Mutations in a minibinder against a Varroa cyclic nucleotide-binding domain protein

The target was a cyclic nucleotide-binding domain-containing protein from Varroa.

Target sequence: MIIPLPSSWQRVERSLGMDDIPDLHYDRSALFEDALNPETDTDADKLKKAPRKTFYERRMLLRTMKLHPEPFFRNDKVYEDVKDFLFERRYRAGDLVFEQGNPGYHFYIIDSGDFDVIKDGVAIYRYHNKGTFGSRSLYRRTERVATIKAVTVGKLWELDCRSIRRYLARKSYLINTGELVEYKYCAVL

Starting binder: MKTIKEVFEEAIEKVDENNVNEIALKVIDFLLELNSKLPDKFSKKFKKSVKKLKKLIEEGDSKAYKKAFKEALKLYESIDMDEIIPYIV

Computed backbone of the complex, before any changes:
């Protein structure tokens, strides 16, 4: 079955340079729900590429993604496909990255600094100079289950989950049209 | 802002027939829900502690709550949060 993509997908495809074949295991209904939501419409300005990464930044990002439990990030080509959408964000002690209950828009990789995970007013975990958070929103728009608060000066790499979902939808479309000879998880409705 | 250890230590100290720390109860609820999200390698000991927590909460007197808060703190301290945090947040 061929599943047509909305016209907005062409803008995403051009911006992401999508032509790779990842090992895809995701909920297709969640991808299309997000793709059809007016809040996920983007203009060219929202798809601007991030600055080139230094050697050390690239090594840290690649290693972190390779060790992540989500299969998407462990695919060898994902870093090369998403590196241009990983933006540096800096935080001061006390800054909130996001709050419990808010809609989840970004995935984060910690470069440096300490960050508290706060749920229902209780600090349940503290990141120290490494780790990731926000992966619950990768494939679907979900509420944040906890607040993330900078404890020290910190540096994060920020990835827009909408860009990831559009990247995955492009791959799903290519599989459904027979242009890719891969597992067609997303074609099952 | 309080850590989980501080929350449970305070709850253990102050529990009586008329007072049960509501934040500590919410943290116990979190631990109970977490059981379904953990990889199988954690599940045997975690499931045993979850059953004990549920039984103590159902008993519902101050001594049972005190034991529940102690068990919950022990359970939380036994978890390798570094390994499981990506499944939570």
């Amino acid at each position: 079955m061929i599943i047509p993509l909305p016209s907005s997908w062409q803008r995403v495809e051009r911006s992401l340079g999508m032509d790779d074949i990842p090992d895809l295991h995701y909920d297709r209904s969640a991808l299309f729900e997000d793709a059809l939501n007016p809040e996920t419409d983007t203009d060219a300005d929202k798809l601007k590429k991030a600055p080139r990464k230094t050697f050390y930044e690239r090594r840290m990002l690649l290693r972190t993604m390779k060790l992540h439990p989500e299969p998407f990030f462990r695919n060898d080509k994902v870093y090369e496909d998403v590196k241009d959408f990983l933006f540096e964000r800096r935080y001061r002690a006390g800054d909130l990255v996001f709050e419990q209950g808010n809609p989840g828009y970004h995935f984060y990789i910690i470069d440096s600094g300490d960050f508290d995970v706060i749920k229902d007013g209780v600090a349940i975990y503290r990141y120290h100079n490494k780790g990731t958070f926000g992966s619950r929103s990768l494939y679907r728009r979900t509420e944040r289950v906890a607040t993330i608060k900078a404890v020290t000066v910190g540096k994060l790499w920020e990835l827009d989950c909408r860009s990831i979902r559009r990247y995955l939808a492009r791959k799903s479309y290519l599989i459904n049209t027979g242009e890719l000879v891969e597992y067609k998880y997303c074609a099952v409705l | 802002m309080k850590t989980i250890k501080e929350v449970f230590e305070e709850a253990i100290e102050k529990v009586d027939e008329n007072n049960v720390n509501e934040i500590a109860l919410k943290v116990i609820d979190f631990l109970l829900e977490l059981n379904s999200k953990l990889p199988d390698k954690f599940s045997k000991k975690f499931k045993k502690s979850v059953k004990k927590l549920k039984k103590l909460i159902e008993e519902g007197d101050s001594k049972a709550y005190k034991k529940a808060f102690k068990e919950a703190l022990k359970l939380y301290e036994s978890i390798d949060m570094d390994e499981i945090i990506p499944y939570i947040v």

Every structure and outcome described here was computed, and none was measured.

The first variant changed the binder by Phe30Asn, Asp82Pro, Ile88Ala and Val89Ile. Phe30 had packed on target Lys119 and Ile124, Asp82 had hydrogen-bonded to target Tyr125, and Ile88 had grazed target Arg136 and Val145. Val89 had rested on target Val117 and Phe133, with a backbone hydrogen bond to Gly134. The calculation strongly disfavored the variant and found no reliable pose. Lost aromatic packing and a proline within a helix were both plausible causes.

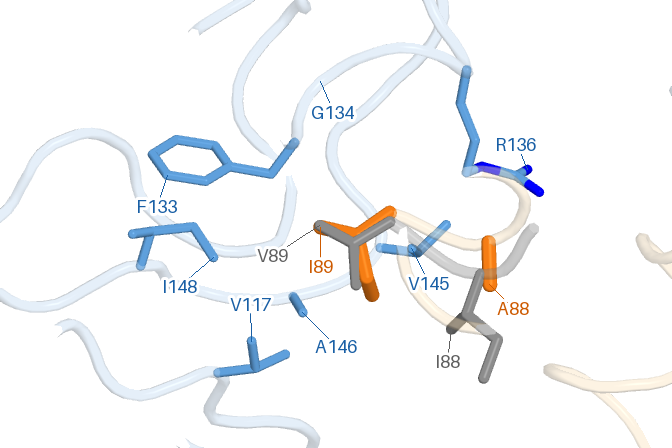
Val89Ile and Ile88Ala near target Val117, Phe133 and Arg136, with old side chains gray, new ones orange and target residues blue. These views use one predicted model apiece and draw its polar contacts as dashes; the text counts only contacts that most of the models share.

Thr3Val, Ile4His, Val27Ile and Asp82Ser came next. Thr3 had brushed target Val122 and Ala123, Ile4 had packed on target Val122 and Ile124, Val27 on Val122, and Asp82 on Tyr125. This variant ranked far lower, with no dependable placement. A polar histidine may have suited that hydrophobic target strand poorly.

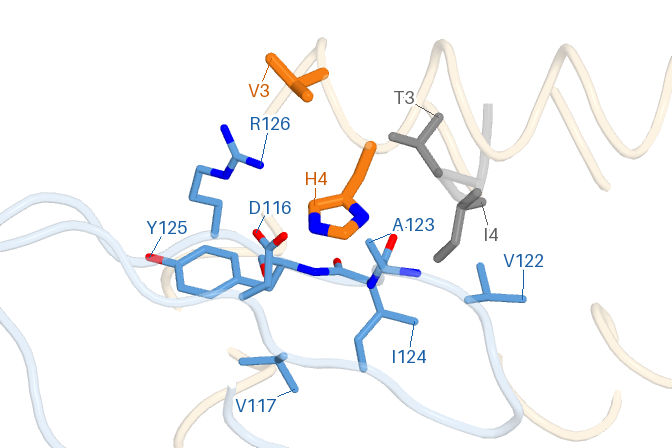
Ile4His and Thr3Val, overlaid on the earlier pose, near target Val122, Ala123 and Ile124.

Lys26Asn replaced a lysine that lay against target Asp120, while Glu59Ala changed a residue away from the interface. The pair was predicted to improve binding and became the incumbent. Neither new residue made a steady contact, but binder Lys37 no longer sat near target Arg136. Relief of that repulsion may have helped, though neither mutation was tested alone.

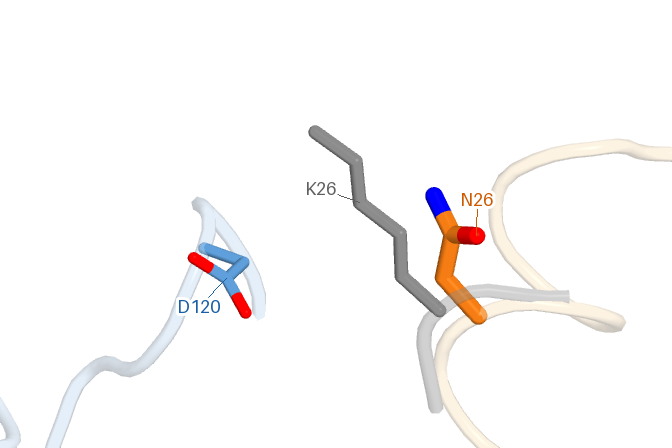
Lys26Asn beside target Asp120.

Met1Ser, Phe8Leu, Asn35Glu and Ser36Glu were then combined. Only Met1 had held steady contacts, with target Ile118 and Gly121 through Ala123. The variant was heavily disfavored by the calculation, and its pose was uncertain. Lost methionine packing or a disturbance of the binder's own helices could have been responsible.

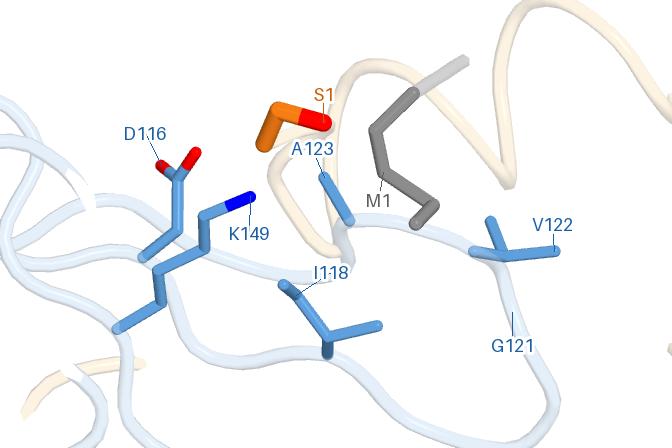
Met1Ser, overlaid on the earlier pose, near target Ile118 and Ala123.

Another variant carried Tyr76Arg, Met81Gln, Ile88Ser and Val89Trp. Tyr76 had hydrogen-bonded to the backbone of target Ile124, and Met81 had packed on target Tyr125. Ile88 had skimmed target Arg136 and Val145, while Val89 had met target Phe133 and the Gly134 and Ser135 backbone. It ranked much lower and could not be placed with confidence. Several nonpolar side chains had turned polar, and tryptophan may have been too large for the terminal site.

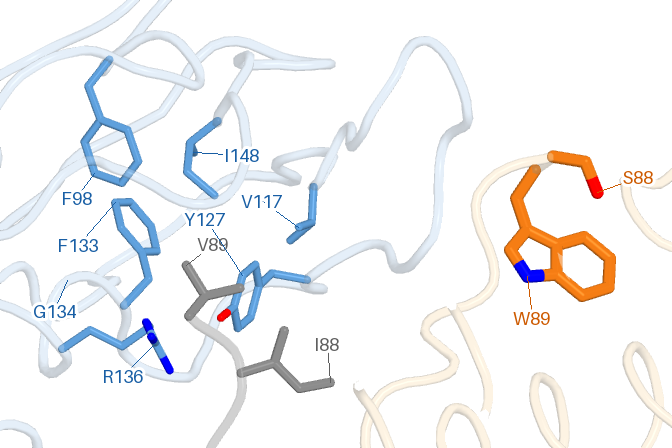
Val89Trp and Ile88Ser, overlaid on the earlier pose, near target Phe133 and Arg136.

Ile4Thr, Ile23Val and Val89Ile altered residues that had touched target Ala123 and Ile124, Val122 (lightly), and Phe133 through Ser135, respectively. The mutations were predicted to impair binding severely, leaving no credible pose. Val89Ile had now appeared in two such variants, hinting at little spare room there, although threonine also offered less hydrophobic surface at position 4.

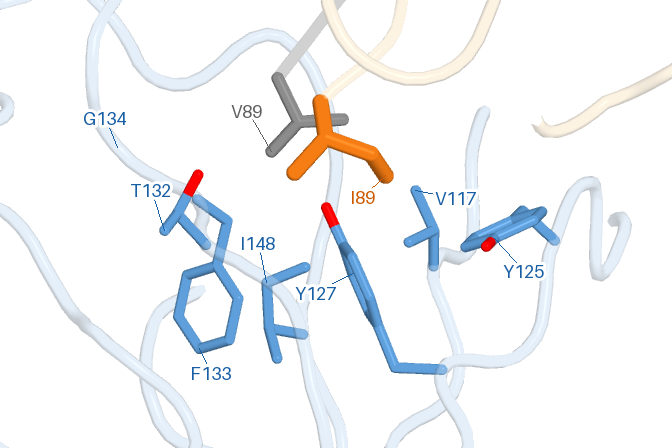
Val89Ile, overlaid on the earlier pose, near target Val117, Phe133 and Gly134.

Met81Leu, Asp82Glu and Ile88Val all fell in the binder's C-terminal helix, where Met81 and Asp82 had engaged target Tyr125 and Ile88 had grazed Arg136 and Val145. The calculation disfavored them by a wide margin and gave no trustworthy complex. All were conservative, so exact side-chain shape probably mattered somewhere in this helix.

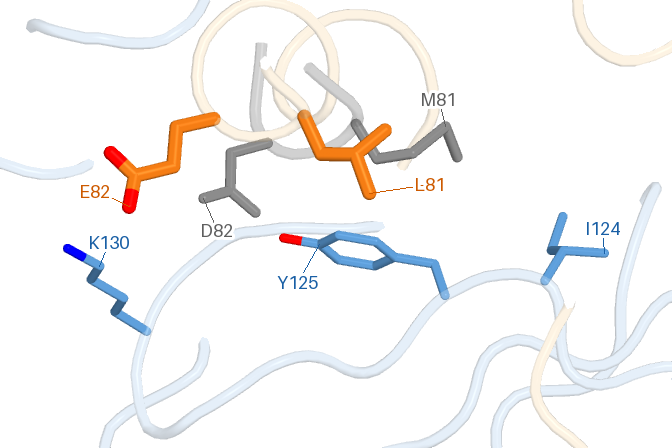
Asp82Glu and Met81Leu, overlaid on the earlier pose, near target Tyr125 and Lys130.

Ser49Lys and Leu53Ile changed third-helix residues with no steady target contact. The variant ranked far below the incumbent. The new residues also stayed off the target, but binder Lys37 again approached target Arg136. That repulsion may have contributed, although the contacts hardly explained so large a drop.

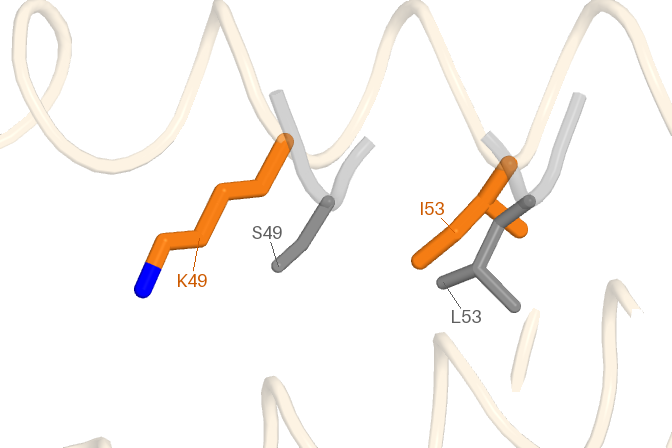
Ser49Lys and Leu53Ile, with no target residue close enough to draw.

With Met1Trp, Ile4Gln and Ile88Thr, the binder gave up the methionine on target Ile118 and its neighbors, the isoleucine along target Ala123 and Ile124, and the isoleucine near target Arg136. Binding was predicted to be greatly impaired, and no firm pose emerged. Once more, a polar residue at position 4 may have covered the target strand badly.

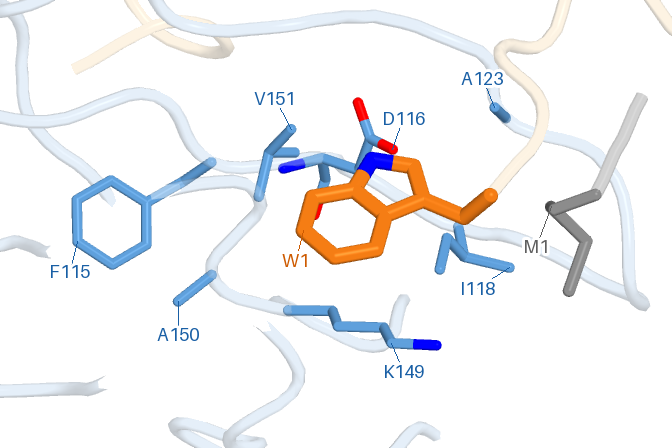
Met1Trp, overlaid on the earlier pose, near target Ile118 and Ala123.

Met1Phe, Tyr76Trp and Met81Ile followed, at residues that had contacted the target's Ile118 region, Ile124 backbone and Tyr125. This set was also strongly disfavored by the calculation, with its position unresolved. Tryptophan lacks the tyrosine hydroxyl that presumably made the hydrogen bond, and the stiffer replacements for methionine may have fitted less well.

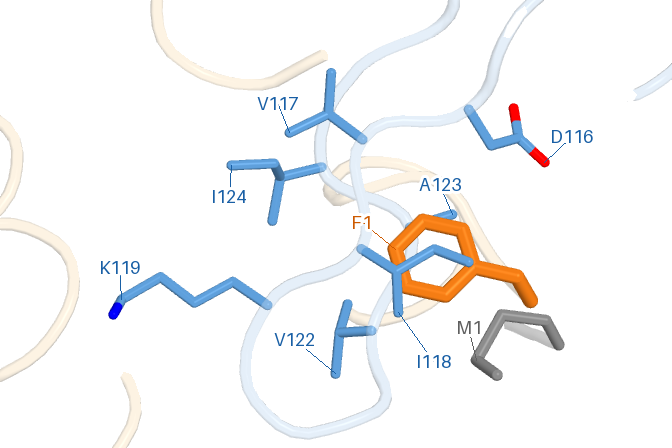
Met1Phe, overlaid on the earlier pose, near target Ile118, Val122 and Ala123.

The next variant joined Ile23Leu, Phe30Gln, Asp82Leu and Ile85Tyr. On the target, Ile23 had just reached Val122, Phe30 had covered Lys119 and Ile124, Asp82 had bonded to Tyr125, and Ile85 had packed on Tyr125 and Tyr127. It ranked far lower, without a convincing pose. Losing the phenyl ring or crowding the target tyrosines could each have accounted for this.

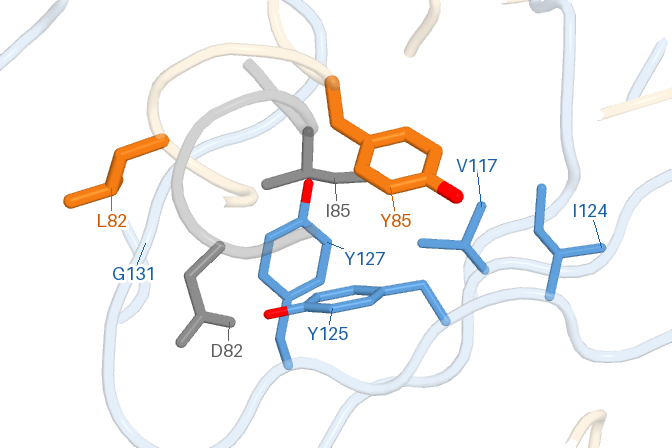
Ile85Tyr and Asp82Leu near target Tyr125 and Tyr127.

Thr3Ser, Val27Ala, Phe46Ile and Leu53Ile were tried together. Thr3 had brushed target Val122 and Ala123, Val27 had packed on Val122, and the other two had made no steady contact. The calculation favored this variant, which became the incumbent. Ser3 and Ala27 kept those contacts, binder Ile4 regained packing on target Val122, and binder Asn26 now lay against target Asp120 and hydrogen-bonded to its backbone. The smaller alanine may have let the helix settle closer. Leu53Ile was evidently tolerable here, casting suspicion on Ser49Lys in the earlier pair.

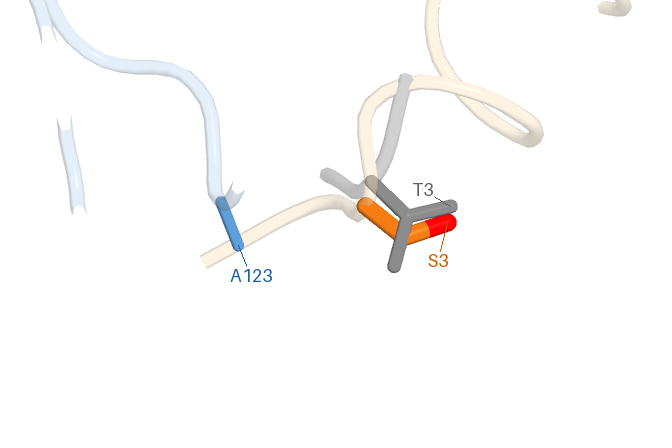
Thr3Ser beside target Ala123.

Lys2Phe, Ala27Met, Glu33Tyr and Ile85Trp each added bulk. Lys2 had made a backbone hydrogen bond with target Ala123, Ala27 had sat on target Val122, Glu33 had grazed target Lys119, and Ile85 had met target Tyr125 and Tyr127. They were predicted to impair binding sharply, and no reliable complex formed. Crowding at position 27 or 85 seemed a likely cause.

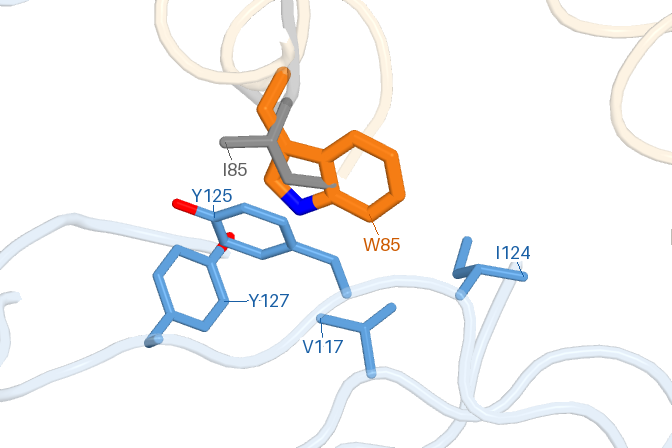
Ile85Trp, overlaid on the earlier pose, near target Tyr125 and Tyr127.

Ala27Tyr, Glu33Asp and Asp82Thr changed the residues facing target Val122, Lys119 and Tyr125, respectively. The variant ranked much lower. Thr82 kept the hydrogen bond to Tyr125, but Tyr27 packed on target Ile124 instead of Val122, Asp33 made no steady contact, and binder Asn26 lost its hold on target Asp120. The large ring may have pushed the helix away from that loop.

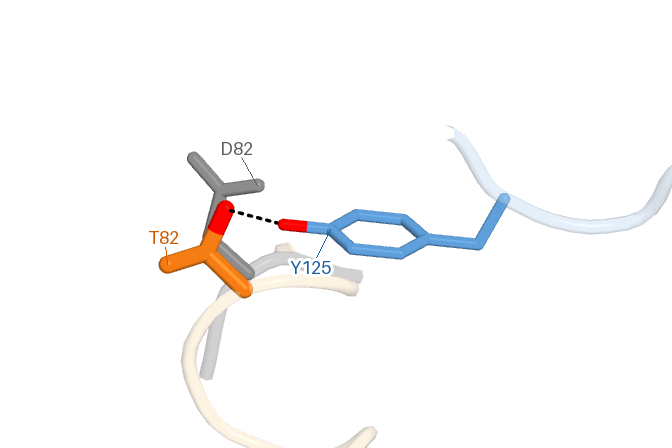
Asp82Thr beside target Tyr125.

Phe30Asn, Ile85Leu and Ile88Glu replaced residues that had packed on target Lys119 and Ile124, packed on target Tyr125 and Tyr127, and skimmed target Arg136 and Val145. The calculation strongly disfavored the set and left the pose in doubt. Any attraction between Glu88 and Arg136 apparently could not offset the altered hydrophobic packing.

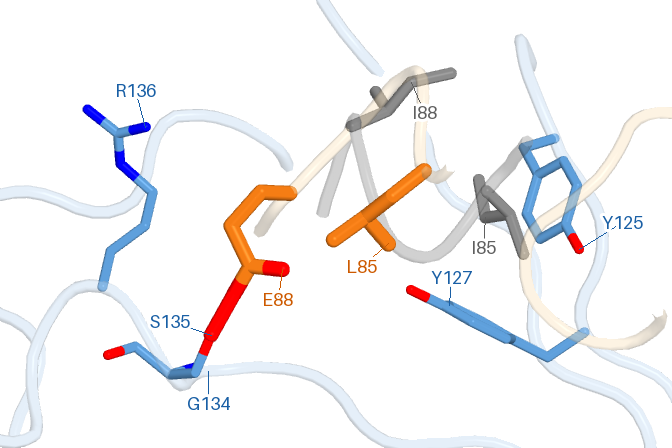
Ile88Glu and Ile85Leu near target Tyr125, Tyr127 and Arg136.

Met1Ser, Ile23Leu and Asp82Glu were then brought together. Met1 had covered target Ile118 and Gly121 through Ala123, Ile23 had lightly touched target Asp120 through Val122, and Asp82 had bonded to target Tyr125. This variant ranked higher and became the incumbent. Ser1 kept only Ile118, Leu23 packed on Gly121 and Val122, and the longer Glu82 traded Tyr125 for a salt bridge with target Lys130. The firmer packing and the charge pair probably helped. Each mutation had earlier appeared in a disfavored variant, showing how little a combined result says about any one member.

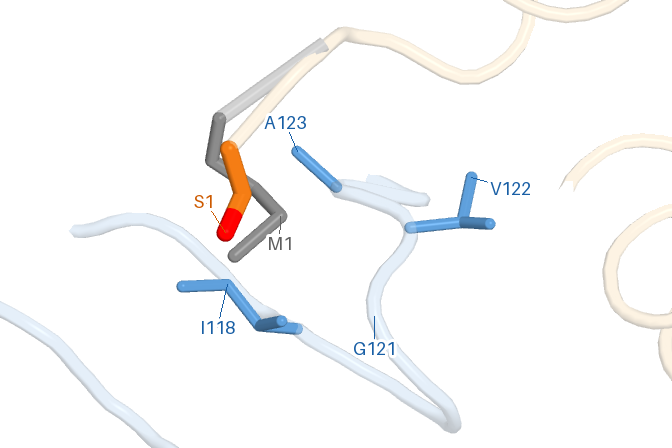
Met1Ser near target Ile118, Gly121, Val122 and Ala123.

Ile28Ala, Lys37Ile and Ile57Val involved no residue in steady contact with the target. They were predicted to impair binding greatly, with no secure pose. The contacts offered no explanation, though trimming two isoleucines may have loosened the binder's core.

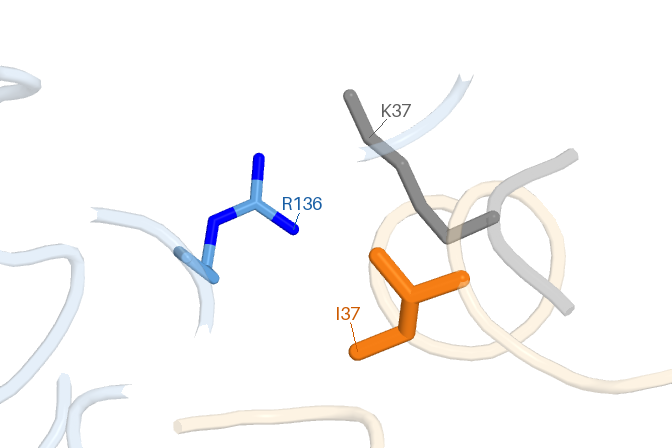
Lys37Ile, overlaid on the earlier pose, near target Arg136.

Phe30Leu and Tyr87Arg replaced aromatic rings that had rested on target Lys119 and Ile124, and on target Pro69. The pair ranked far lower. Leu30 kept only Lys119, while binder Leu34 took up Ile124, and Arg87 merely skimmed target Asp23, Pro69 and Arg136. Binder Val7 and Leu23 lost their packing around target Val122, and binder Glu33 neared the like-charged target Asp120. One or both rings probably helped hold the binder in register.

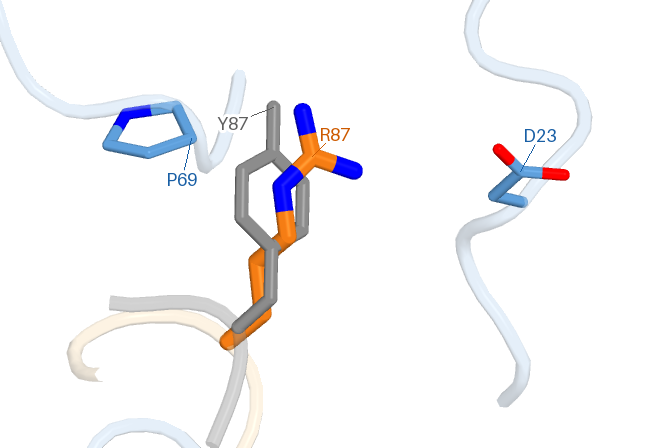
Tyr87Arg near target Asp23 and Pro69.

The best design overall was the incumbent produced by Met1Ser, Ile23Leu and Asp82Glu, which also retained Thr3Ser, Lys26Asn, Val27Ala, Phe46Ile, Leu53Ile and Glu59Ala. It ranked far higher than the start, with a confidently predicted interface.

Final binder: SKSIKEVFEEAIEKVDENNVNELALNAIDFLLELNSKLPDKFSKKIKKSVKKIKKLIEAGDSKAYKKAFKEALKLYESIDMEEIIPYIV

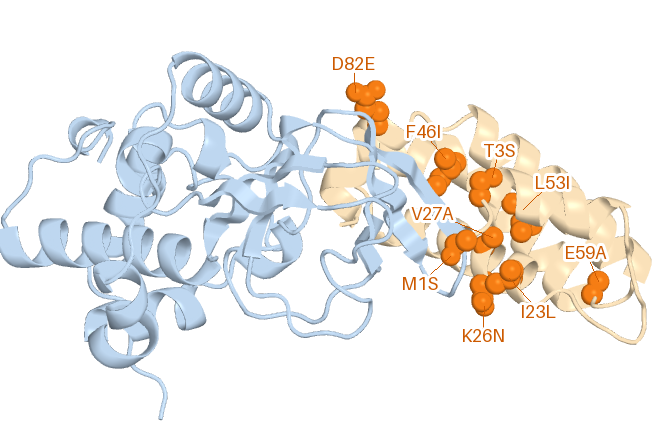
The final complex, with the target pale blue, the binder pale orange and side chains that differ from the start as orange spheres.

The predictions favored close hydrophobic cover of the target strands around Val122 and Ile124, supplied by binder Ile4, Val7, Leu23, a small Ala27 and an aromatic Phe30. Hydrogen bonds to the target backbone framed that patch, from binder Lys2 and Ile4 to Ala123, Asn26 to Asp120, and Tyr76 to Ile124. At the binder's C-terminal end, they favored Met81 and Ile85 against the target's Tyr125 and Tyr127 patch, a glutamate at 82 reaching target Lys130, Pro86 and Tyr87 on target Pro69, and a compact Val89 on target Phe133, backbone-bonded to Gly134.

The calculations disfavored variants with polar residues at binder position 4, no aromatic ring at 30, added bulk at 27, 85 or 89, or replacements for Tyr76, Met81 or even the lightly touching Ile88. They also suggested keeping positive charge away from target Arg136 and treating positions outside the interface with care. Because every mutation came in company, these preferences remained inferences from combinations.